Designing a minibinder against a Burkholderia Lar family protein

A tryptophan on one of its helices marks the binding site of this target, a Lar family restriction alleviation protein from Burkholderia. The site also takes in a nonpolar stretch of strand and several loops.

Target sequence: MTHHTNDARACAHLGPCPFCGMKARLFPMWTNGFSVSCLHCEAEGPMRQTEPEAIEAWNRRANLPPQKLDTPLTLVLPYPISANRYWKSFNLGKRIMTAPSSEAKAYKQQVGWLLRAAGVREAIKGRVQVDIVLYAKRPQDWQKRMREFGAHWDDTVQRIDLDNARKCLYDSLKEIAFEDDFWIWKDSGEVAEPDAHGARVVVTITPIVVEQPQAAMFA

The starting design was a helical minibinder of 69 residues: MFKKIYHATMRIVEKNLDLPPEEVLEKIEEWYKKFVKDSDVEISEEDENFYDILLLNLKIFLKRRKKER

A model of the two together, with the target as the first chain:
Amino acid sequence: MTHHTNDARACAHLGPCPFCGMKARLFPMWTNGFSVSCLHCEAEGPMRQTEPEAIEAWNRRANLPPQKLDTPLTLVLPYPISANRYWKSFNLGKRIMTAPSSEAKAYKQQVGWLLRAAGVREAIKGRVQVDIVLYAKRPQDWQKRMREFGAHWDDTVQRIDLDNARKCLYDSLKEIAFEDDFWIWKDSGEVAEPDAHGARVVVTITPIVVEQPQAAMFA
Amino acid sequence: MFKKIYHATMRIVEKNLDLPPEEVLEKIEEWYKKFVKDSDVEISEEDENFYDILLLNLKIFLKRRKKER
Repeated sequence: MTHHTNDARACAHLGPCPFCGMKARLFPMWTNGFSVSCLHCEAEGPMRQTEPEAIEAWNRRANLPPQKLDTPLTLVLPYPISANRYWKSFNLGKRIMTAPSSEAKAYKQQVGWLLRAAGVREAIKGRVQVDIVLYAKRPQDWQKRMREFGAHWDDTVQRIDLDNARKCLYDSLKEIAFEDDFWIWKDSGEVAEPDAHGARVVVTITPIVVEQPQAAMFA
Repeated sequence: MFKKIYHATMRIVEKNLDLPPEEVLEKIEEWYKKFVKDSDVEISEEDENFYDILLLNLKIFLKRRKKER
């Protein structure tokens, strides 16, 4: 008899992915149901019989508690990839185009997941300090090198330089850990001696508080 | 492969947040051993490195969470 339904509840907004924070989409399932999937990390929500139920179930998924914004954020990330591997060039005859490689896209995806694991749910807004400590892979013969070269054994280890590491890291962290490279007010980089924990980079991101000028005496 | 490792690990954490960090990490490691053993696809060095890094971040998160309580 009635041809109309109340569509107000059927138009529920899709929340971001609880795992990577990126955009998700509702999909019909071939089994007569609906589920939400993340377009970035492919996380899948519970299947439900109706669209609003699938969306609601997706939006209710628990996230790890976020870290406090005024606490320095410490992340352990995979070893950065060099600019040569990060950007892929295409010769179109009249011009050269560049885009992130498939390896760069995978790296960015892993960074997003690790940020969520660390409790980061939104980018830090405003000024930040970014401190980087780079750990190259420890060669299997590191003890032989240490016997031969002493403290200089680390001079023999091949690694990406800090400048290349920054290019990869800043591109991978912007929009998810901090807003944009414009907001990096301070940074530092250090190369650490390789250790037993493997190739990685430790990144510390610290919000910089801007103090308001104290009002002049009764101006 | 990274997707499966990440999602399974995070579900274990979410389900067991009330447990001591050491017990949560133990449950994750037990899952990973079974996952590697049962997997039809060989686990690459990159997958193992990602898993190790994920555990390092979770150790930091779980210890900080307990300290703040």

None of these binders was made or assayed, so every structure and outcome here is a prediction. All mutations were in the binder, and each round started from the best design so far.

The first round made Y6E, R11Y, F61D and E68T. Y6 had touched target F19 and W113, R11 sat near the like charge of target R61, F61 rested on target L64, P65 and A118, and E68 grazed target K68. The variant scored below the start. E6 lost target F19 and D61 held no steady contact, suggesting that acids were poor substitutes for rings on these nonpolar patches.

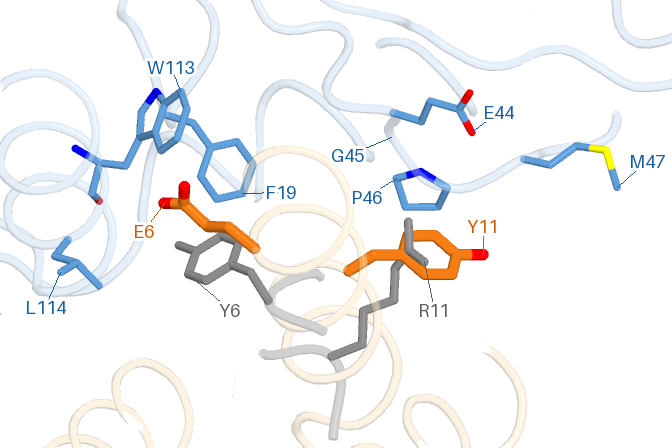
Y6E and R11Y near target F19, G45 and W113, with old side chains gray, new ones orange and target residues blue. Only one of the repeated predictions is pictured each time, with dashes for its possible hydrogen bonds; the text follows the consensus of the predictions, so the two can differ.

Next came Y6I, M10Y and R64I. Beside Y6, M10 had lain against target F19, L64 and A117, while R64 reached target Q67. The modelled interface deteriorated. Y10 gained a hydrogen bond to the target R61 backbone, but perhaps that could not offset I6 losing the backbone bond to target F19 and I64 losing its contact.

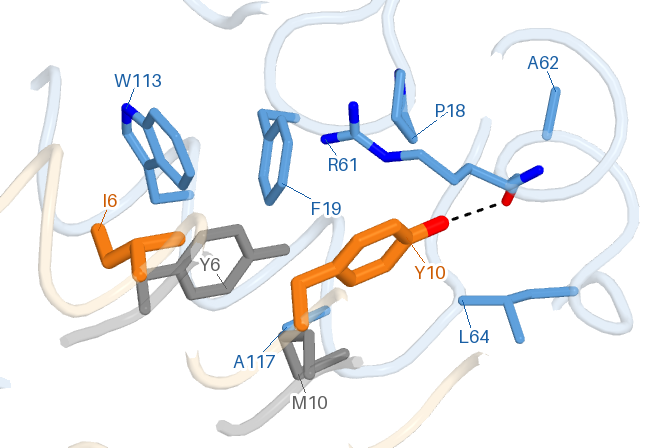
M10Y and Y6I among target F19, R61, L64 and W113.

Round three paired F2K with L54V, where F2 had covered target Q110 and W113 and L54 had met target L114. This design scored far above the start and was carried forward. K2 kept only target Q110, V54 just brushed target L114, and binder L17 picked up target L64. These contacts do not explain so large a gain.

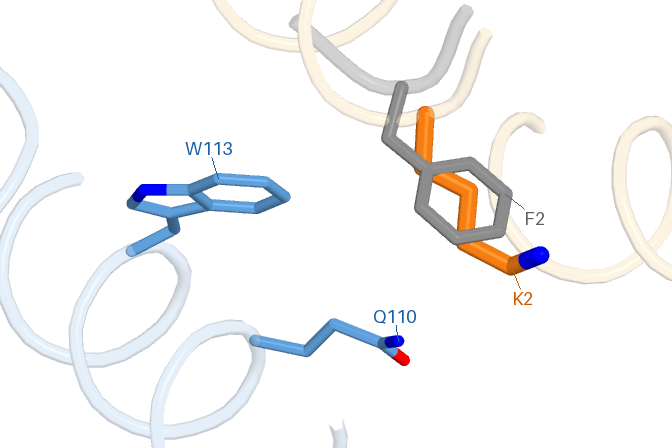
F2K beside target Q110 and W113.

H7E, F61Y and R64K followed. H7 had touched target F19, C41 and A43, F61 the patch around target L64, and R64 target Q67 and T71. Predicted binding was essentially unchanged, so the mutations were dropped. Y61 and K64 added backbone hydrogen bonds to target P65 and P72, possibly balanced by E7 touching less.

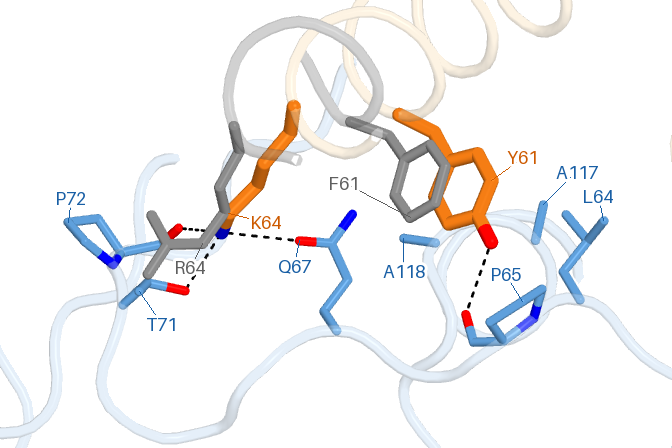
F61Y and R64K with target L64, P65, Q67 and P72.

Round five combined K2W, K3I, I53K and N57Y. K2 had touched target Q110, K3 had paired with target E42, I53 sat among target V76, L77, P78 and L114, and N57 hydrogen-bonded to the target V76 backbone. By the model, the result was far less likely to bind. It could not be placed reliably, plausibly because a charge and a bulky ring disrupted the fit along the strand.

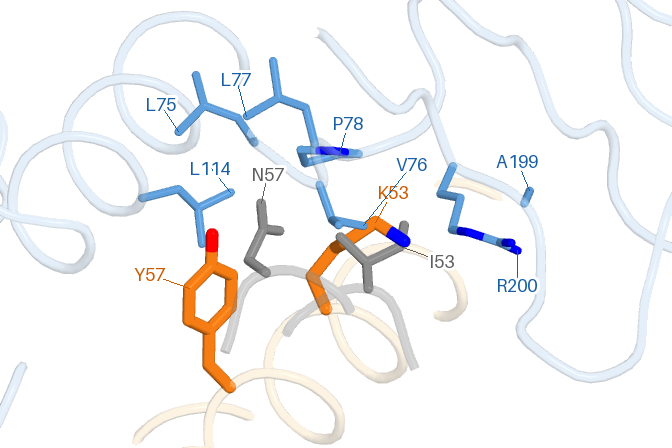
I53K and N57Y by target V76, L77, P78 and L114.

M10Q and V13I altered the methionine on target F19, L64 and A117 and a valine grazing target L64. The variant scored about level and was set aside. The binder shifted, with Q10 keeping only target A117 while I13 and E14 found target F19, apparently an even trade.

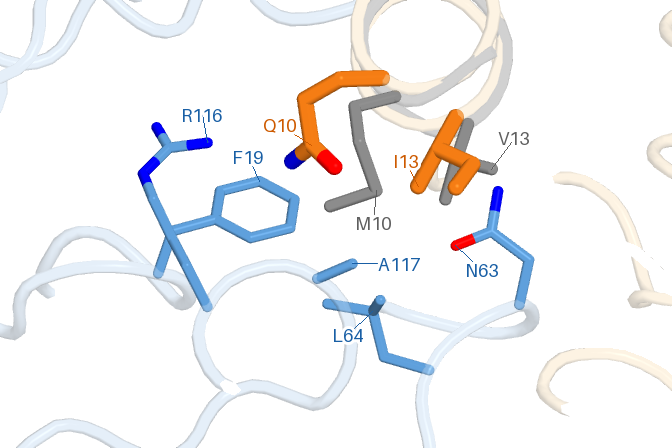
M10Q and V13I near target F19, N63 and A117, with the old binder laid onto the new pose.

L58V and R65N changed a leucine just reaching target A117 and an arginine lying on target P65. The modelled interface held steady, and neither was kept. Both contacts faded, which suggests they had contributed little.

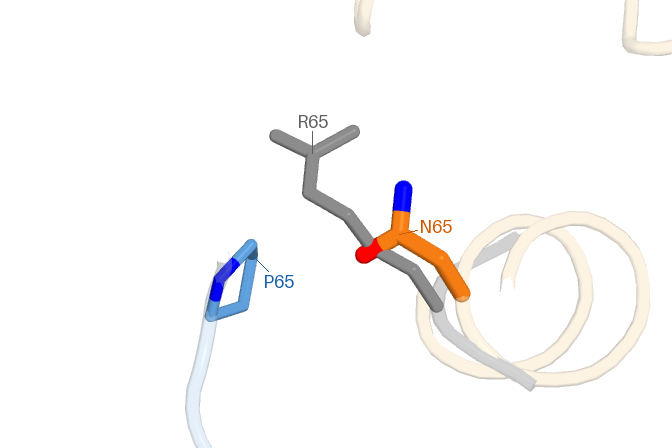
R65N beside target P65.

Round eight tried H7I, L17P and L58I, at residues that had touched target F19, L64 and A117, respectively. By the model, binding was about as likely as before, and the best design so far stood. None of the new side chains made a steady contact, so the old ones seemed dispensable in this pose.

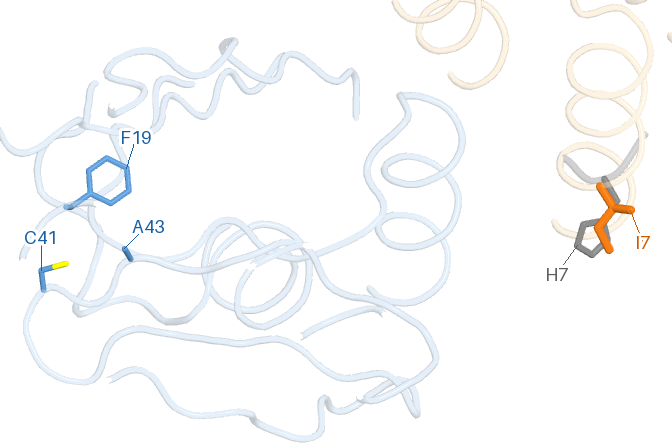
H7I near target F19, C41 and A43.

E45R, I53A and F61L replaced the salt-bridge partner of target K137, the isoleucine on the strand and the ring on target L64. Together they were predicted to impair binding severely. The bridge vanished, A53 lost target L77, P78 and R200, and L61 lost target L64 and G119. Charge reversal and thinner packing could both have contributed.

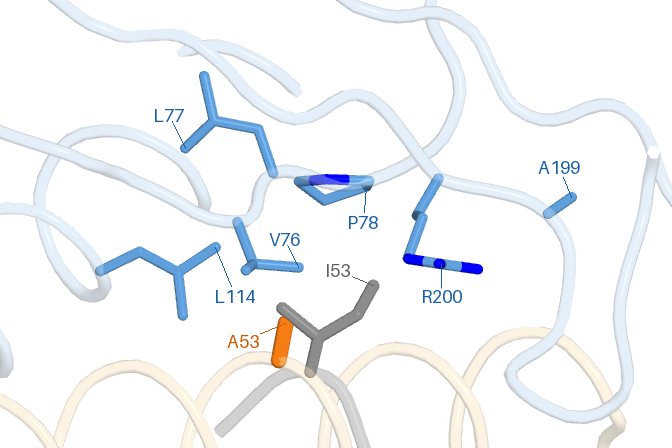
I53A among target V76, L77, P78, L114 and R200.

Round ten brought K3Q, Y6F, L56M and R64K. K3 had paired with target E42, Y6 had bonded to the backbones of target F19 and W113, L56 lay on target V76 and H197, and R64 met target Q67 and T71. The modelled interface improved, and all four were kept. Q3 bonded to the backbones of target H40 and C41, F6 added target A117, M56 reached target R200, and K64 bonded to target Q67 and P72. The tyrosine hydroxyl was apparently expendable while the ring stayed, though no single mutation can take the credit.

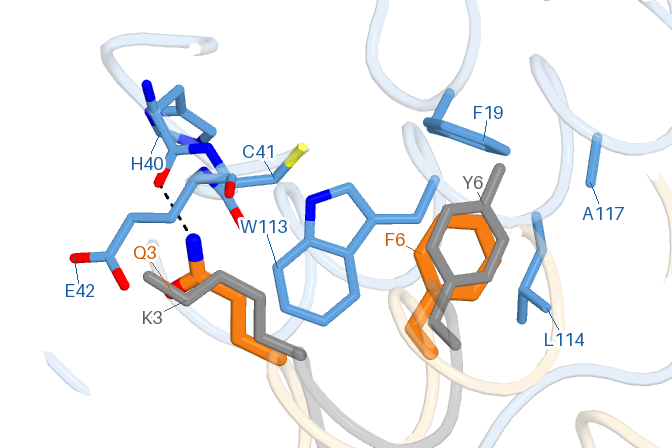
Y6F and K3Q with target F19, H40, C41, W113 and A117.

K2I and N49M came next, where K2 had touched target Q110 and N49 had bonded to the target A199 backbone. The pair scored far below the best design so far. I2 gained target W113, but M49 merely leaned on target G198. The missing hydrogen bond may have mattered, as may the missing lysine.

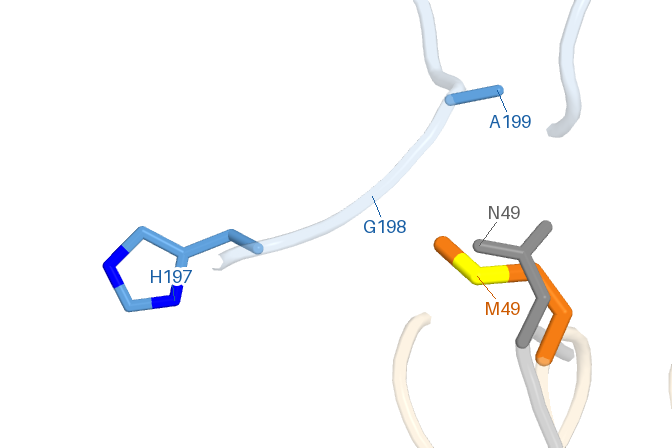
N49M beside target H197, G198 and A199.

Round twelve made K2L, L17F, E45W and F50Q. K2 had met target Q110, L17 target A62, E45 target K137, and F50 target Q110 and W113. The modelled interface deteriorated sharply. W45 touched target K137 without pairing its charge, and Q50 lost target W113, either of which could have been costly.

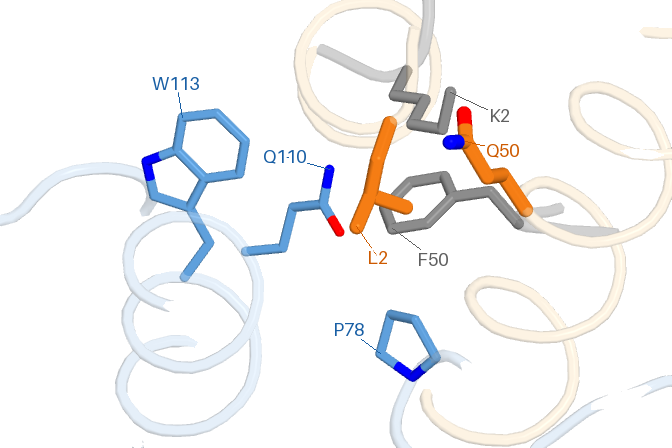
K2L and F50Q near target P78, Q110 and W113.

H7E and N49Q changed the histidine on target F19 and A43 and the asparagine bonded to target A199. Predicted binding hardly moved, and the pair was not retained. E7 found no steady partner, while Q49 kept the backbone bond and added one to target H197, so either amide seemed to serve.

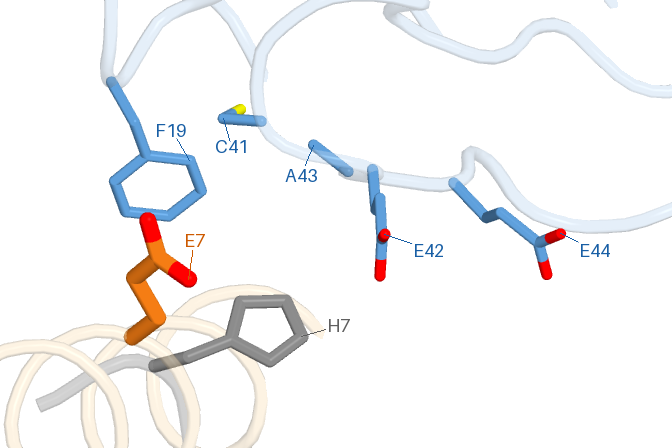
H7E by target F19, C41 and A43.

Round fourteen joined H7E, R11L and F61Y. H7 had touched target F19 and A43, R11 had paired with target E44, and F61 lay on target L64, L75, A117 and A118. The combination was predicted to improve binding and became the best design so far. In a shifted pose, E7 formed a salt bridge with target R116, L11 settled on target P18, F19 and A62, and Y61 bonded to the target P65 backbone. H7E and F61Y had brought no gain in other company, so the leucine may have favored a pose that used them, but it was never tested alone.

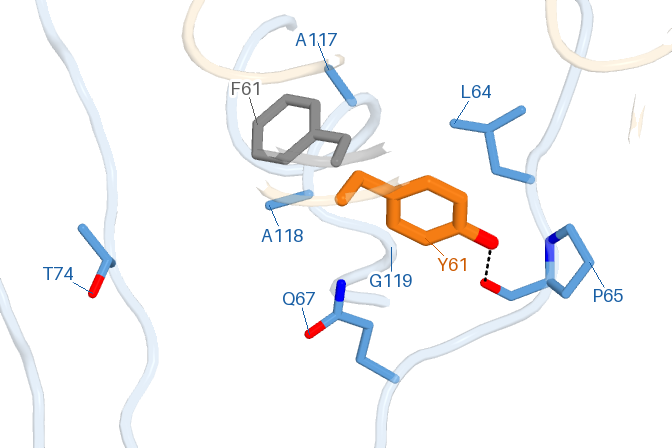
F61Y among target L64, P65, A118 and G119.

K2N, V54I and Y61H followed. K2 now rested on target Q110 and W113, V54 grazed target L114, and Y61 spanned target L64, P65, A118 and G119. The variant was less likely to bind, by the model. The binder moved, N2 made only glancing contact, and H61 bonded to the target T74 backbone but left target L64 and P65, probably a poor exchange.

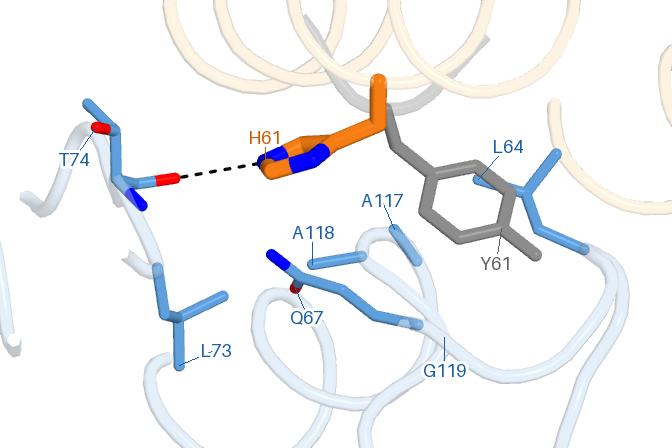
Y61H near target L64, T74 and A118.

Round sixteen made E14P, E45D, F50Y and N57H. The glutamates had paired with target R60 and K137, F50 lay on target Q110 and W113, and N57 held the target V76 backbone. The design scored far below its parent and had no dependable pose. A helix-breaking proline and the loss of the asparagine are both plausible causes.

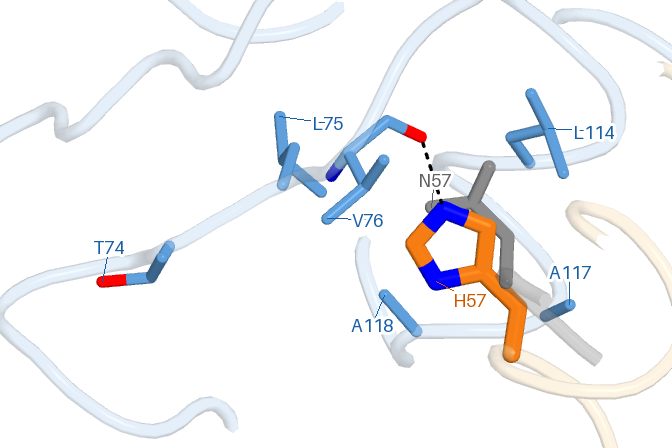
N57H beside target L75, V76 and L114.

E7V, Y61V, K64E and R65F were tried together. E7 had paired with target R116, Y61 had bonded to target P65, K64 had bonded to target T71 and P72, and R65 skimmed target P65. These mutations were predicted to impair binding. The pose shifted, V61 kept only target L64 and A118, and E64 made no steady contact. New packing by V7 and F65 apparently could not replace the lost polar bonds.

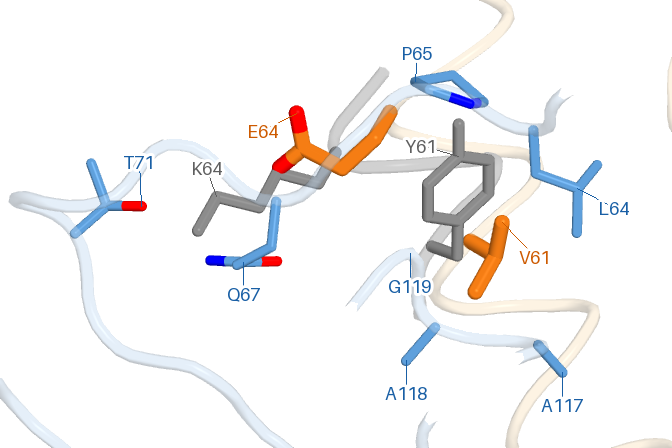
Y61V and K64E with target L64, P65, Q67 and T71.

Round eighteen introduced E14T, E45Q, N57W and K64Q, at residues that had made polar contacts with target R60, K137, V76 and T71, respectively. By the model, binding became far less likely. No trustworthy pose emerged, perhaps because tryptophan crowded the strand while both acids lost their charge.

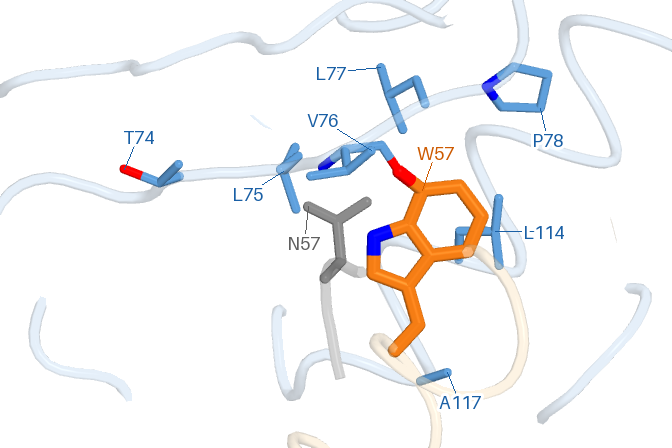
N57W by target L75, V76, L77 and L114.

The best design overall came from round fourteen. It carried F2K, K3Q, Y6F, H7E, R11L, L54V, L56M, F61Y and R64K, had a confidently predicted interface and scored far above the start.

Final sequence: MKQKIFEATMLIVEKNLDLPPEEVLEKIEEWYKKFVKDSDVEISEEDENFYDIVLMNLKIYLKKRKKER

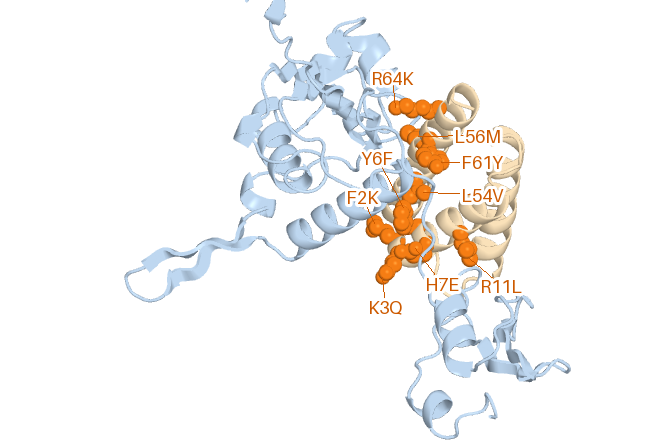
The final complex, with the target pale blue, the binder pale orange and side chains that differ from the start as orange spheres.

The predictions favor a binder that lays two helices across this site, although mutations always came in groups and individual roles remain inferences. On the first helix, they favor an aromatic F6 on target W113, nonpolar M10 and L11 on the loops around target L64 and F19, and acidic E7 and E14 facing target R116 and R60. Lysine is preferred at binder position 2, for reasons the contacts leave unclear.

On the third helix, they favor an acid at 45 facing target K137, an amide at 49 for the target A199 backbone, F50 on target W113, and nonpolar I53 and M56 along the strand. N57 bonds to the target V76 backbone, tyrosine or phenylalanine at 61 covers target L64 and A118, and K64 reaches target T71 and P72. The predictions argue most strongly against a ring at 57, a small or charged residue at 53 and any replacement of E45, all of which appeared only in designs that scored far lower, and also against anything smaller than phenylalanine at 61.